The starting design is an antibody Fv directed at a DUF6916 domain-containing protein from Pseudomonadaceae.

Target: MLNLISAEHFLQLQGQVCEFAADTGETLLLRVDSVNLKPNARMPSASAETRVPFSVGLTAMQPTRFMDGSCTVELPQLGRVSQLMVLREAALDRDPTQHYFQILFN

Starting design: VH: EVKLEESGGGLVQPGGSMKLSCAASGFDLEDYYIDWVRQSPEKGLEWVAEILSKEAGYAIHYAESVKGRFTVSRDDSKSSVYLQMNSLRAEDTGIYYCSGDLFGYWGQGTLVTVSA VL: QVVLTQSPGIMSASPGEKVTITCSASSSVFALYWFQQKPGTSPKLWIYSTFNLLSGVPARFRGSGSGTSYSLTISRMEAEDAATYYCQQGLFGGPTFGGGTKLEIK

Structure prediction before any mutation:
């Protein structure tokens, strides 16, 4: 299932708030803000048929103590997809009052 | 510009106490997680303690090696985080850094030497 | 507690040479972070969330890996890349660091 996920599934959701159900029982409302292709992050042994690595940038709509964990979300065409690793991300030069997360697909 | 500056290090005898300060500027301290990390030739980089943001309830966690001896506190009105170190041991010797925003920003470090 | 083992501990590389530094975790982790440290300075975040180069990091750097096996790669060594590199895992409640890899220019 996770190897069937492509950047296009999240591009269709860009700008939308999605419900991520954490395995801990917490529900996260995260807006899909960006989808970033990382073609230079391919494993050296990767074939041309291997998915281009990408990351999905997310912003929480509410304050949360969630740091990282496995989540379930509804994706177009794929339905409910579980075991998505959602990771808190440093704000860096962004608005520090917002809570940033990402999902990595390698 | 985000800036972190540690102070308060120096020479202390085993069993002594010392308080380190981490002054923050260029951001609102309550929005950031702050970590203390120390570095020594013997152990390399070693996480010591953290205090989370206001929205994370200011939760505090300690490494097992310092639990019960070290205390983290914060004073948002002074934009500062503190590390109170008690019952100091030789193995606590090292450069102490404060780091913010999930290790995105680091201060310059302050040297703590615990020696008889 | 997750133990990170870096390899090699020290290495030299000529300008233009490809460099690979590895970080092995004692159990699976979700993301790995890399720091660069030059003598007399504090560590600097270099690669975050396994793949993402910090702003200002040269494009010759690459992060890769998953599970227990991660690497930092420099496609073409430059003199300014000589430094000690540390890997790190965990976001709260027990972050751990690797022992470091000292990279020297030849």
């Amino acid at each position: 299932m996770l190897n069937l996920i492509s950047a296009e599934h999240f591009l269709q959701l860009q700008g939308q708030v999605c419900e991520f159900a954490a395995d801990t029982g917490e529900t996260l409302l995260l807006r899909v803000d960006s989808v970033n292709l990382k073609p230079n992050a391919r494993m050296p042994s990767a074939s041309a048929e291997t998915r281009v690595p990408f990351s999905v940038g997310l912003t929480a709509m509410q304050p949360t103590r969630f740091m990282d964990g496995s989540c379930t979300v509804e994706l177009p065409q794929l339905g409910r997809v579980s075991q998505l690793m959602v990771l808190r991300e440093a704000a860096l030069d962004r608005d520090p009052t917002q809570h940033y997360f990402q999902i990595l697909f390698n | 510009e985000v800036k972190l500056e540690e102070s308060g290090g120096g020479l202390v005898q085993p069993g002594g106490s010392m308080k380190l300060s981490c002054a923050a500027s260029g951001f609102d301290l309550e929005d950031y997680y702050i970590d203390w990390v120390r570095q020594s030739p013997e152990k390399g980089l070693e996480w010591v303690a953290e205090i989370l943001s206001k929205e994370a309830g200011y939760a505090i966690h300690y490494a097992e090696s310092v639990k019960g001896r070290f205390t983290v506190s914060r004073d948002d009105s002074k934009s500062s985080v503190y590390l109170q170190m008690n019952s100091l041991r030789a193995e606590d010797t090292g450069i102490y850094y404060c780091s913010g925003d999930l290790f995105g920003y680091w201060g310059q470090g302050t040297l703590v030497t615990v020696s008889a | 507690q997750v133990v990170l083992t870096q390899s090699p501990g020290i290495m030299s590389a000529s300008p233009g040479e490809k460099v690979t530094i590895t970080c092995s975790a004692s159990s699976s982790v979700f993301a790995l972070y890399w720091f660069q440290q030059k003598p007399g300075t504090s560590p600097k975040l270099w690669i975050y969330s396994t793949f993402n180069l910090l702003s200002g990091v040269p494009a010759r750097f690459r992060g890769s890996g998953s599970g227990t096996s991660y690497s930092l790669t420099i496609s073409r060594m430059e003199a300014e890349d000589a430094a000690t590199y540390y890997c790190q895992q965990g976001l709260f409640g027990g972050p751990t660091f690797g022992g470091g890899t000292k990279l020297e220019i030849k």

Residues are numbered sequentially along each chain, and the antibody's are marked heavy or light. The third heavy loop lies along target residues R88 to L92, while the first two reach target M67, P96 and H99. The light chain covers target M85 and L87, joins the heavy chain around target M67 and R88, and extends to target K38, A41 and L104. All structures and binding effects here are computed by a model, not measured.

## Variant 1

The first variant is heavy Y32K + D101A. Heavy Y32 rests on target P96, while heavy D101 lies against target A90 and A91 and hydrogen-bonds to the backbone of A91 and L92.

It ranks far lower, and the model cannot place the antibody reliably. Alanine's side chain cannot accept hydrogen bonds, a plausible cause, though the lost tyrosine may matter too. The starting sequence remains the working design.

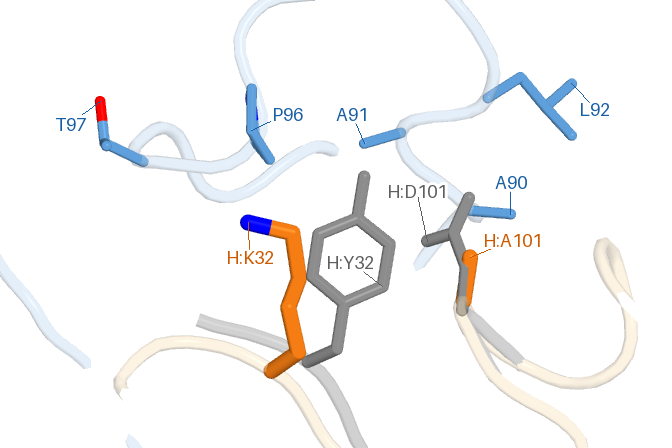
Heavy D101A + Y32K laid onto the earlier pose near target A90, A91, L92 and P96, with old side chains gray, new ones orange and target residues blue. Each close-up shows one of several predicted models, with close polar atoms joined by dashes; the discussion ignores those that don't recur across predictions.

## Variant 2

Heavy D31I + D101M is combined with light F51T + F92V. Heavy D31 touches target P96, heavy D101 holds the target backbone, light F51 covers target A41 and L104, and light F92 meets target M67.

Binding is predicted to weaken sharply, and no dependable pose emerges. Losing either the aspartate's hydrogen bonds or the aromatic packing could be responsible. None of the mutations is kept.

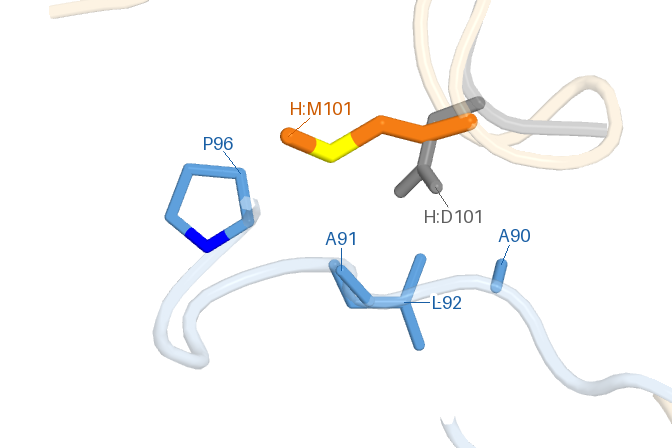
Heavy D101M overlaid on the earlier pose beside target A90, A91 and L92.

## Variant 3

Next comes heavy E55V + light L91R. Heavy E55 hydrogen-bonds to target H99, and light L91 sits against target D68 and R88.

The variant ranks higher and becomes the working design. Heavy V55 now touches target T64, while light R91 forms a salt bridge with target D68 and a hydrogen bond to the R88 backbone. Light S49 loses its bond to target Q102. The new packing or the charge pairing may supply the gain; this variant cannot separate them.

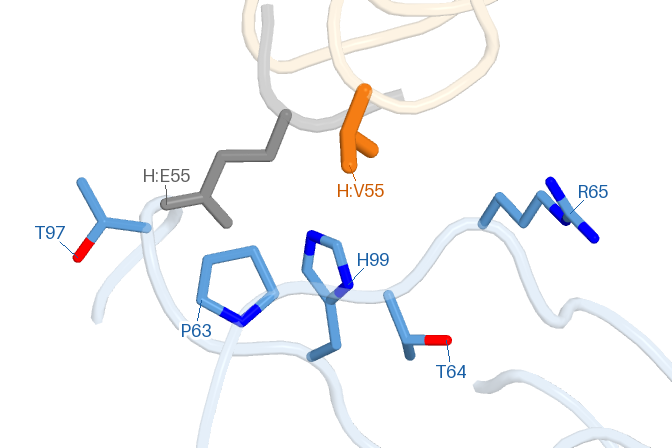
Heavy E55V among target P63, T64, R65 and H99.

## Variant 4

Heavy A56N changes an alanine that only grazes target R65.

The predicted effect is positive, and the mutation is carried forward. Heavy N56 hydrogen-bonds to the backbone of target R65. That bond is the likely reason, since an amide can engage polar backbone atoms as a methyl group cannot.

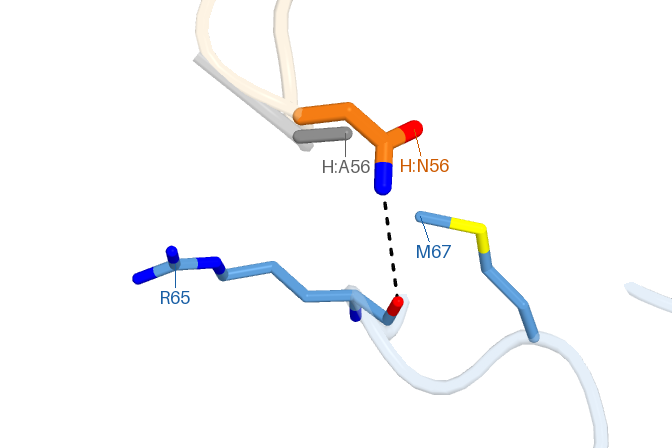
Heavy A56N beside target R65 and M67.

## Variant 5

Heavy L102F joins light F30S + R91L + F92S. Heavy L102 lies along target R88 to A90, light F30 covers target M85 and L87, light R91 pairs with target D68, and light F92 touches target M67.

The ranking hardly moves, so the working design stays. Heavy F102 and light L91 both reach target M67, but the serines make only faint contact, and the salt bridge and heavy N56's hydrogen bond disappear. Gains and losses may cancel.

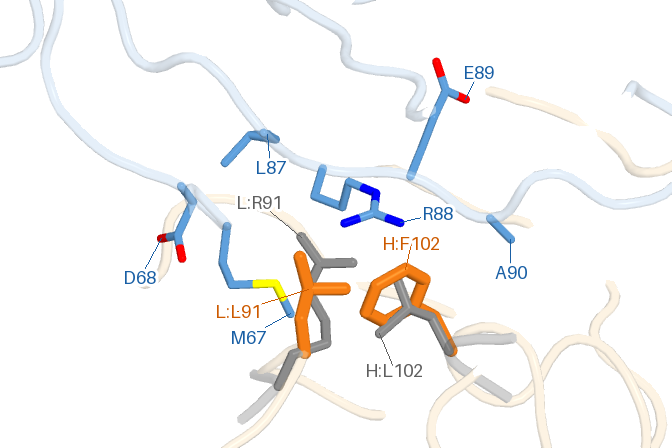
Heavy L102F + light R91L near target M67, D68 and R88.

## Variant 6

Light R91D + F92V alters the arginine paired with target D68 and the ring resting on target M67.

The modelled interaction gets much weaker, with no trustworthy pose, and both mutations are dropped. An aspartate here would face target D68, probably turning attraction into repulsion, although the valine's share is not isolated.

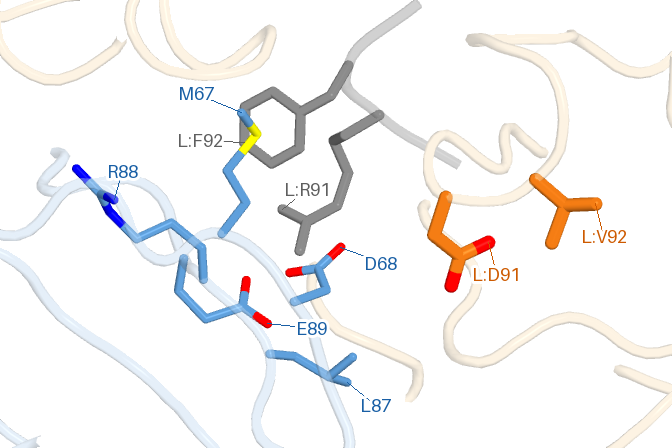
Light R91D + F92V superimposed on the earlier pose near target M67, D68 and R88.

## Variant 7

This variant carries heavy N56W + D101P and light F30V + S49R. Both heavy residues hydrogen-bond to the target backbone. Light F30 covers target M85 and L87, while light S49 now bonds to target E89 and touches L104.

By the score it is far inferior, and it is discarded. With the placement uncertain, the cause is a guess: proline removes the carboxylate and may distort its loop, while tryptophan and arginine could crowd the interface.

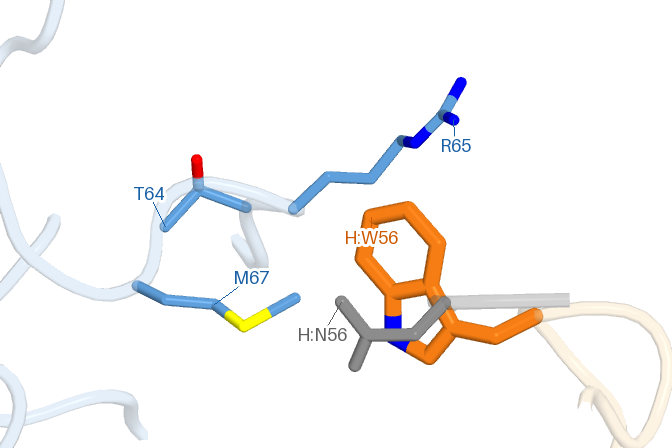
Heavy N56W laid onto the earlier pose by target T64, R65 and M67.

## Variant 8

Light F51G removes a ring that, in the working design, contacts target K38, A41, L104 and N106.

The predicted effect is negative, so phenylalanine stays. Glycine makes no lasting contact, light G65 loses its backbone bond to target N106, and light R91 loses its salt bridge. The ring probably fills this patch and helps steady the light chain more widely.

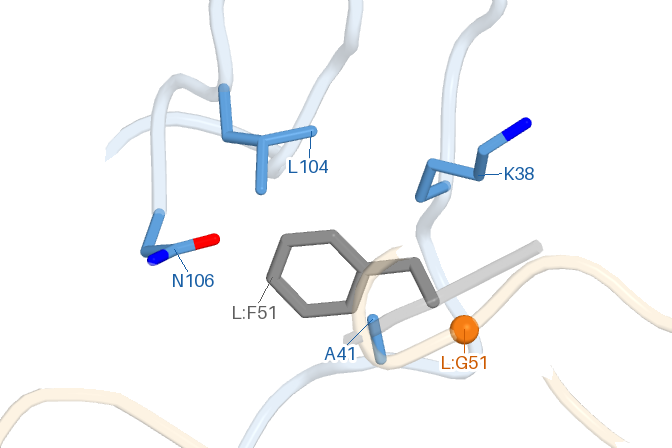
Light F51G with target K38, A41, L104 and N106.

## Variant 9

Heavy Y33R + light Y48K replaces two tyrosines with basic residues. Heavy Y33 hydrogen-bonds to target R88, and light Y48, a framework residue, lies against target E89 and L92.

The pair ranks far lower, gives no reliable pose and is not kept. The arginine may repel target R88, and lysine, despite the nearby target E89, may be a poor substitute for a broad ring.

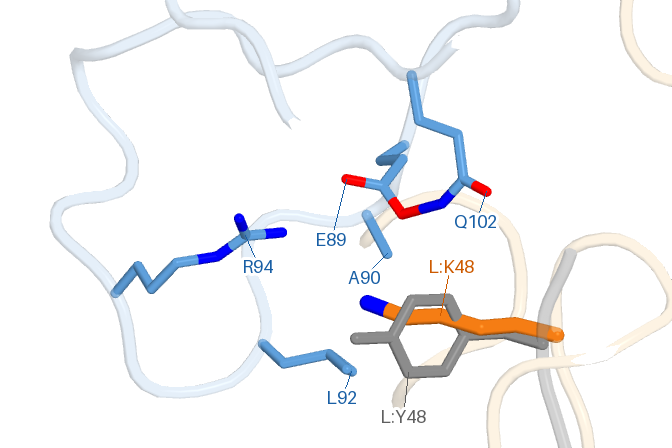
Light Y48K near target E89, L92 and R94.

## Variant 10

Heavy L102I + light Y33F makes two conservative changes. Heavy L102 contacts target R88, E89 and A90, while light Y33 just brushes target R88.

Binding is predicted to weaken, and the working design is unchanged. Heavy I102 no longer meets target E89, and light F33 has no stable contact, although heavy V55 gains target H99 and light S49 bonds to target Q102. Isoleucine's branching near the backbone may fit less well, or the tyrosine hydroxyl may matter more than it appears to.

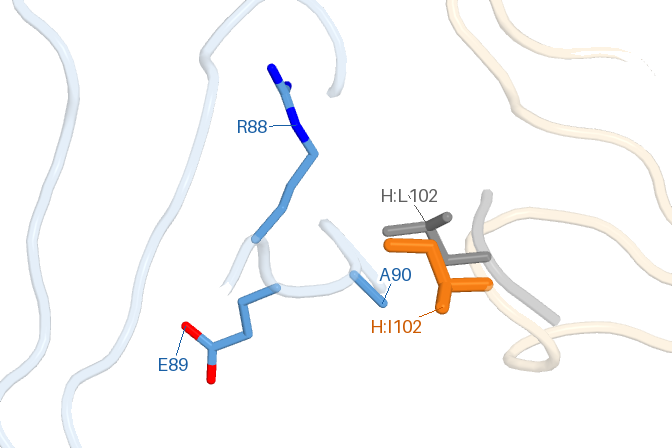
Heavy L102I against target R88, E89 and A90.

## Variant 11

Heavy D101M now appears alone, replacing the aspartate that bonds to the backbone of target A91 and L92.

The predicted effect is strongly negative, and the model finds no convincing pose, so aspartate stays. Methionine offers packing but cannot match a carboxylate as a partner for backbone NH groups, which suggests that these bonds anchor the complex. This mutation alone could account for variant 2.

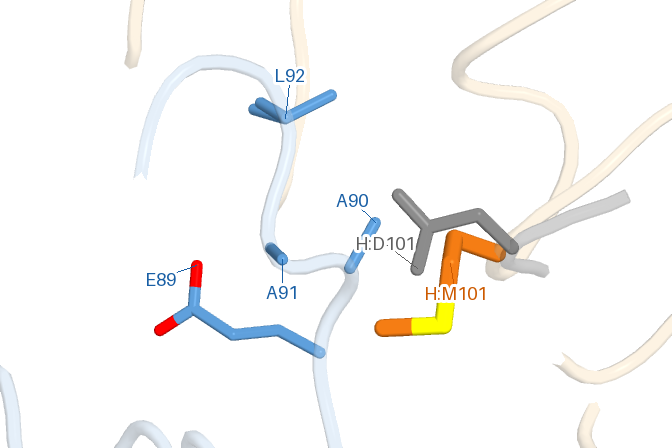
Heavy D101M alongside target E89 to L92.

## Variant 12

In heavy D31L + light F92V, the aspartate being replaced only skims target P96 and T97, and the phenylalanine rests on target M67.

The variant is about level by the score and is not adopted. Heavy L31 settles against target P96, light V92 still reaches target M67, and heavy V55 gains a backbone bond to target R65. Both positions seem tolerant, which points to light R91D as the main problem in variant 6.

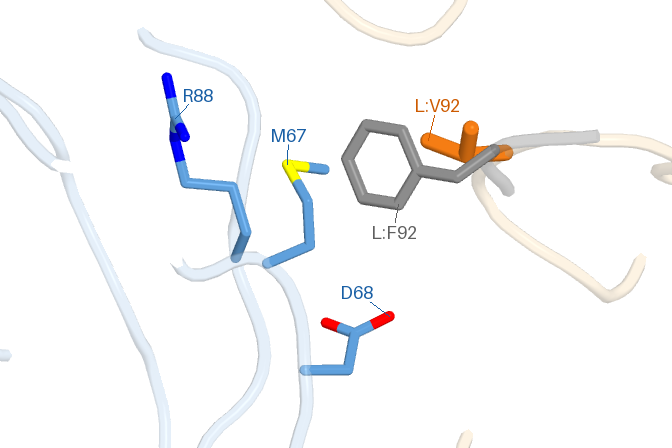
Light F92V near target M67, D68 and R88.

## Variant 13

Heavy D31E + D101N comes with light Y48K + F51D. Heavy D31 lies near target P96, heavy D101 bonds to the target backbone, light Y48 meets target E89 and L92, and light F51 fills the patch around target L104.

It ranks far lower and is set aside, its pose unresolved. Asparagine keeps aspartate's shape without its charge, which may not suffice, but exchanging two rings for charged groups could be equally damaging.

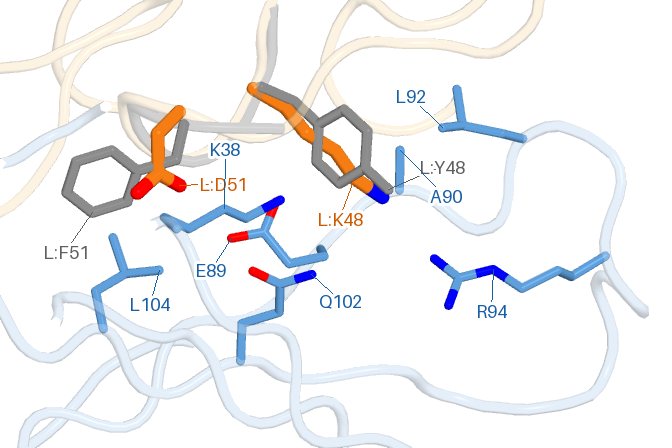
Light F51D + Y48K overlaid on the earlier pose near target K38, E89, L92 and L104.

## Variant 14

Heavy Y33F + L52M is paired with light F51W + R91L. Heavy Y33 bonds to target R88, heavy L52 grazes target M67, light F51 covers the target L104 patch, and light R91 pairs with target D68.

The modelled interaction gets stronger, and this becomes the working design. Light W51 keeps target K38, A41 and L104 and extends to P53, F54, S55 and F105. Heavy F33 rests on target M67, heavy M52 has no persistent contact, and light L91 only brushes target R88.

The larger ring is a plausible source of the gain, consistent with variant 8, but it is not isolated. The salt bridge, heavy N56's bond and some packing by heavy L102 and light S49 are lost, so none appears indispensable.

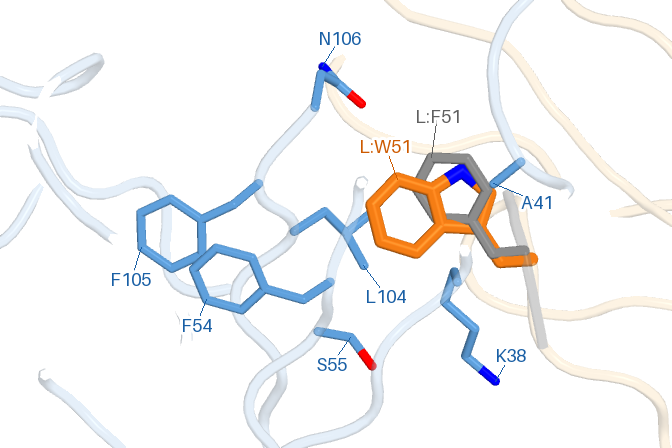
Light F51W among target K38, A41, F54, L104 and F105.

## Variant 15

Heavy L102F + G104A accompanies light F30S + F92S. Heavy L102 touches target E89 and A90, heavy G104 skims target L92, light F30 covers target M85 and L87, and light F92 meets target M67.

The combination is predicted to strengthen binding and is kept. Heavy F102 spans target M67 and R88 to A90, light S30 still meets target M85 and L87, and heavy A104 and light S92 make only marginal contact. Nearby packing shifts, with light L91 closing on target R88 and heavy Y105 easing off target L92.

The new ring's reach may help, yet three of these mutations brought no net gain in variant 5. The difference could lie in heavy A104 or in the changed background, and the contacts do not settle which.

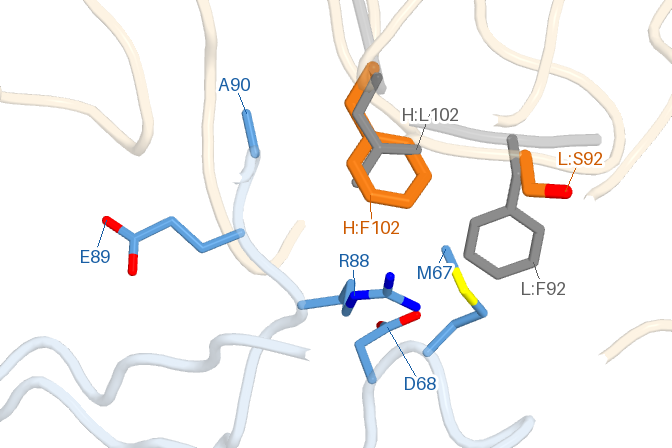
Heavy L102F + light F92S around target M67, R88, E89 and A90.

## Variant 16

Heavy G57R + light S49D introduces two charges. Heavy G57 sits at the edge of target R65, and light S49 hydrogen-bonds to target Q102.

The predicted effect is roughly neutral, and neither is retained. Heavy R57 lies near target R65, and light D49 lies near target E89 while touching Q102. The contacts do not explain why these like-charge pairings carry no evident cost.

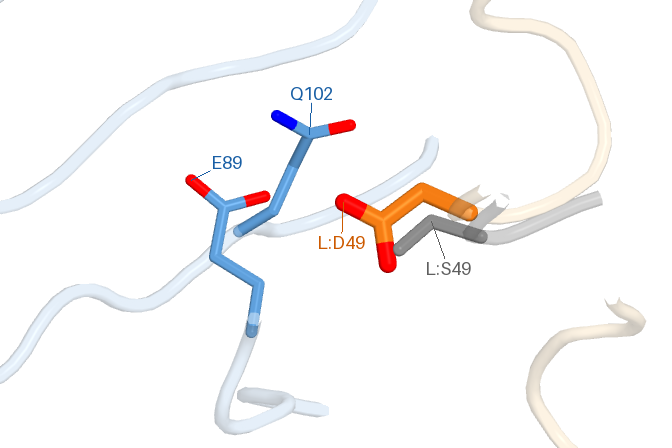
Light S49D beside target E89 and Q102.

## Variant 17

Heavy D31V + D101W is combined with light W51K + L91E. Heavy D31 touches target P96 and T97, heavy D101 holds the target backbone, light W51 spreads from target K38 to L104, and light L91 contacts target M67 and R88.

The variant is far inferior by the score, lacks a credible pose and is dropped. Losing heavy D101 may be enough, and the lysine and glutamate could also be repelled by target K38 and D68, respectively.

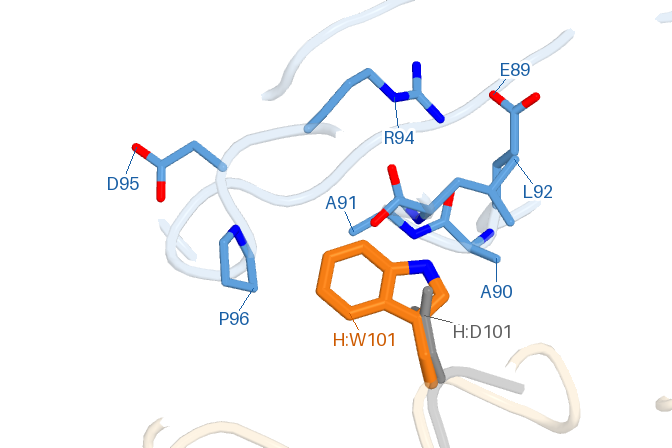
Heavy D101W superimposed on the earlier pose near target A90, A91, L92 and R94.

## What the predictions favor

The best design overall is variant 15, which ranks far higher than the start. It carries heavy Y33F + L52M + E55V + A56N + L102F + G104A and light F30S + F51W + F92S, with light 91 back at its original leucine. Its interface is modelled with confidence.

Final design: VH: EVKLEESGGGLVQPGGSMKLSCAASGFDLEDYFIDWVRQSPEKGLEWVAEIMSKVNGYAIHYAESVKGRFTVSRDDSKSSVYLQMNSLRAEDTGIYYCSGDFFAYWGQGTLVTVSA VL: QVVLTQSPGIMSASPGEKVTITCSASSSVSALYWFQQKPGTSPKLWIYSTWNLLSGVPARFRGSGSGTSYSLTISRMEAEDAATYYCQQGLSGGPTFGGGTKLEIK

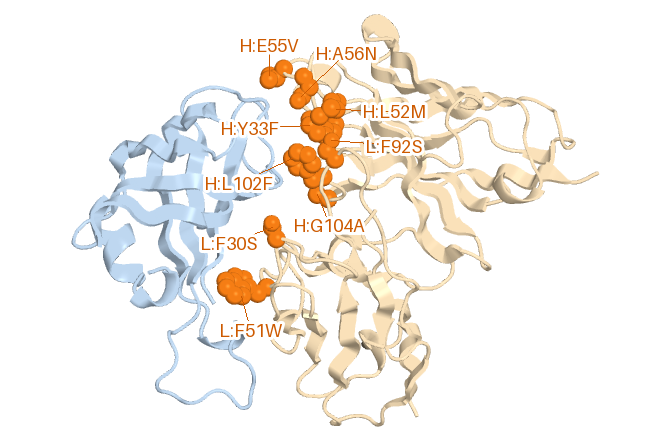
The final complex, with the target pale blue, the antibody pale orange and side chains that differ from the start as orange spheres.

Above all, the predictions favor aspartate at heavy 101, hydrogen-bonded to the backbone of target A91 and L92. Every variant replacing it ranks far lower, though only methionine is tested alone. They also favor a large aromatic residue at light 51, with tryptophan covering the patch around target K38, A41 and L104.

With less certainty, because the mutations come in groups, they favor nonpolar packing around target M67 and R88 from phenylalanines at heavy 33 and 102 and leucine at light 91, where arginine is also accommodated. The same caution applies to valine at heavy 55 and to keeping light Y48 against target L92. Asparagine at heavy 56 helps when introduced, although its bond does not persist. Heavy 31 appears flexible, and light 30 and 92 accept small side chains.

The predictions argue against replacing heavy D101 or stripping the ring from light 51. They also disfavor combinations that put an acid at light 91, near target D68, or charged residues in place of the rings at heavy 33, light 48 and light 51.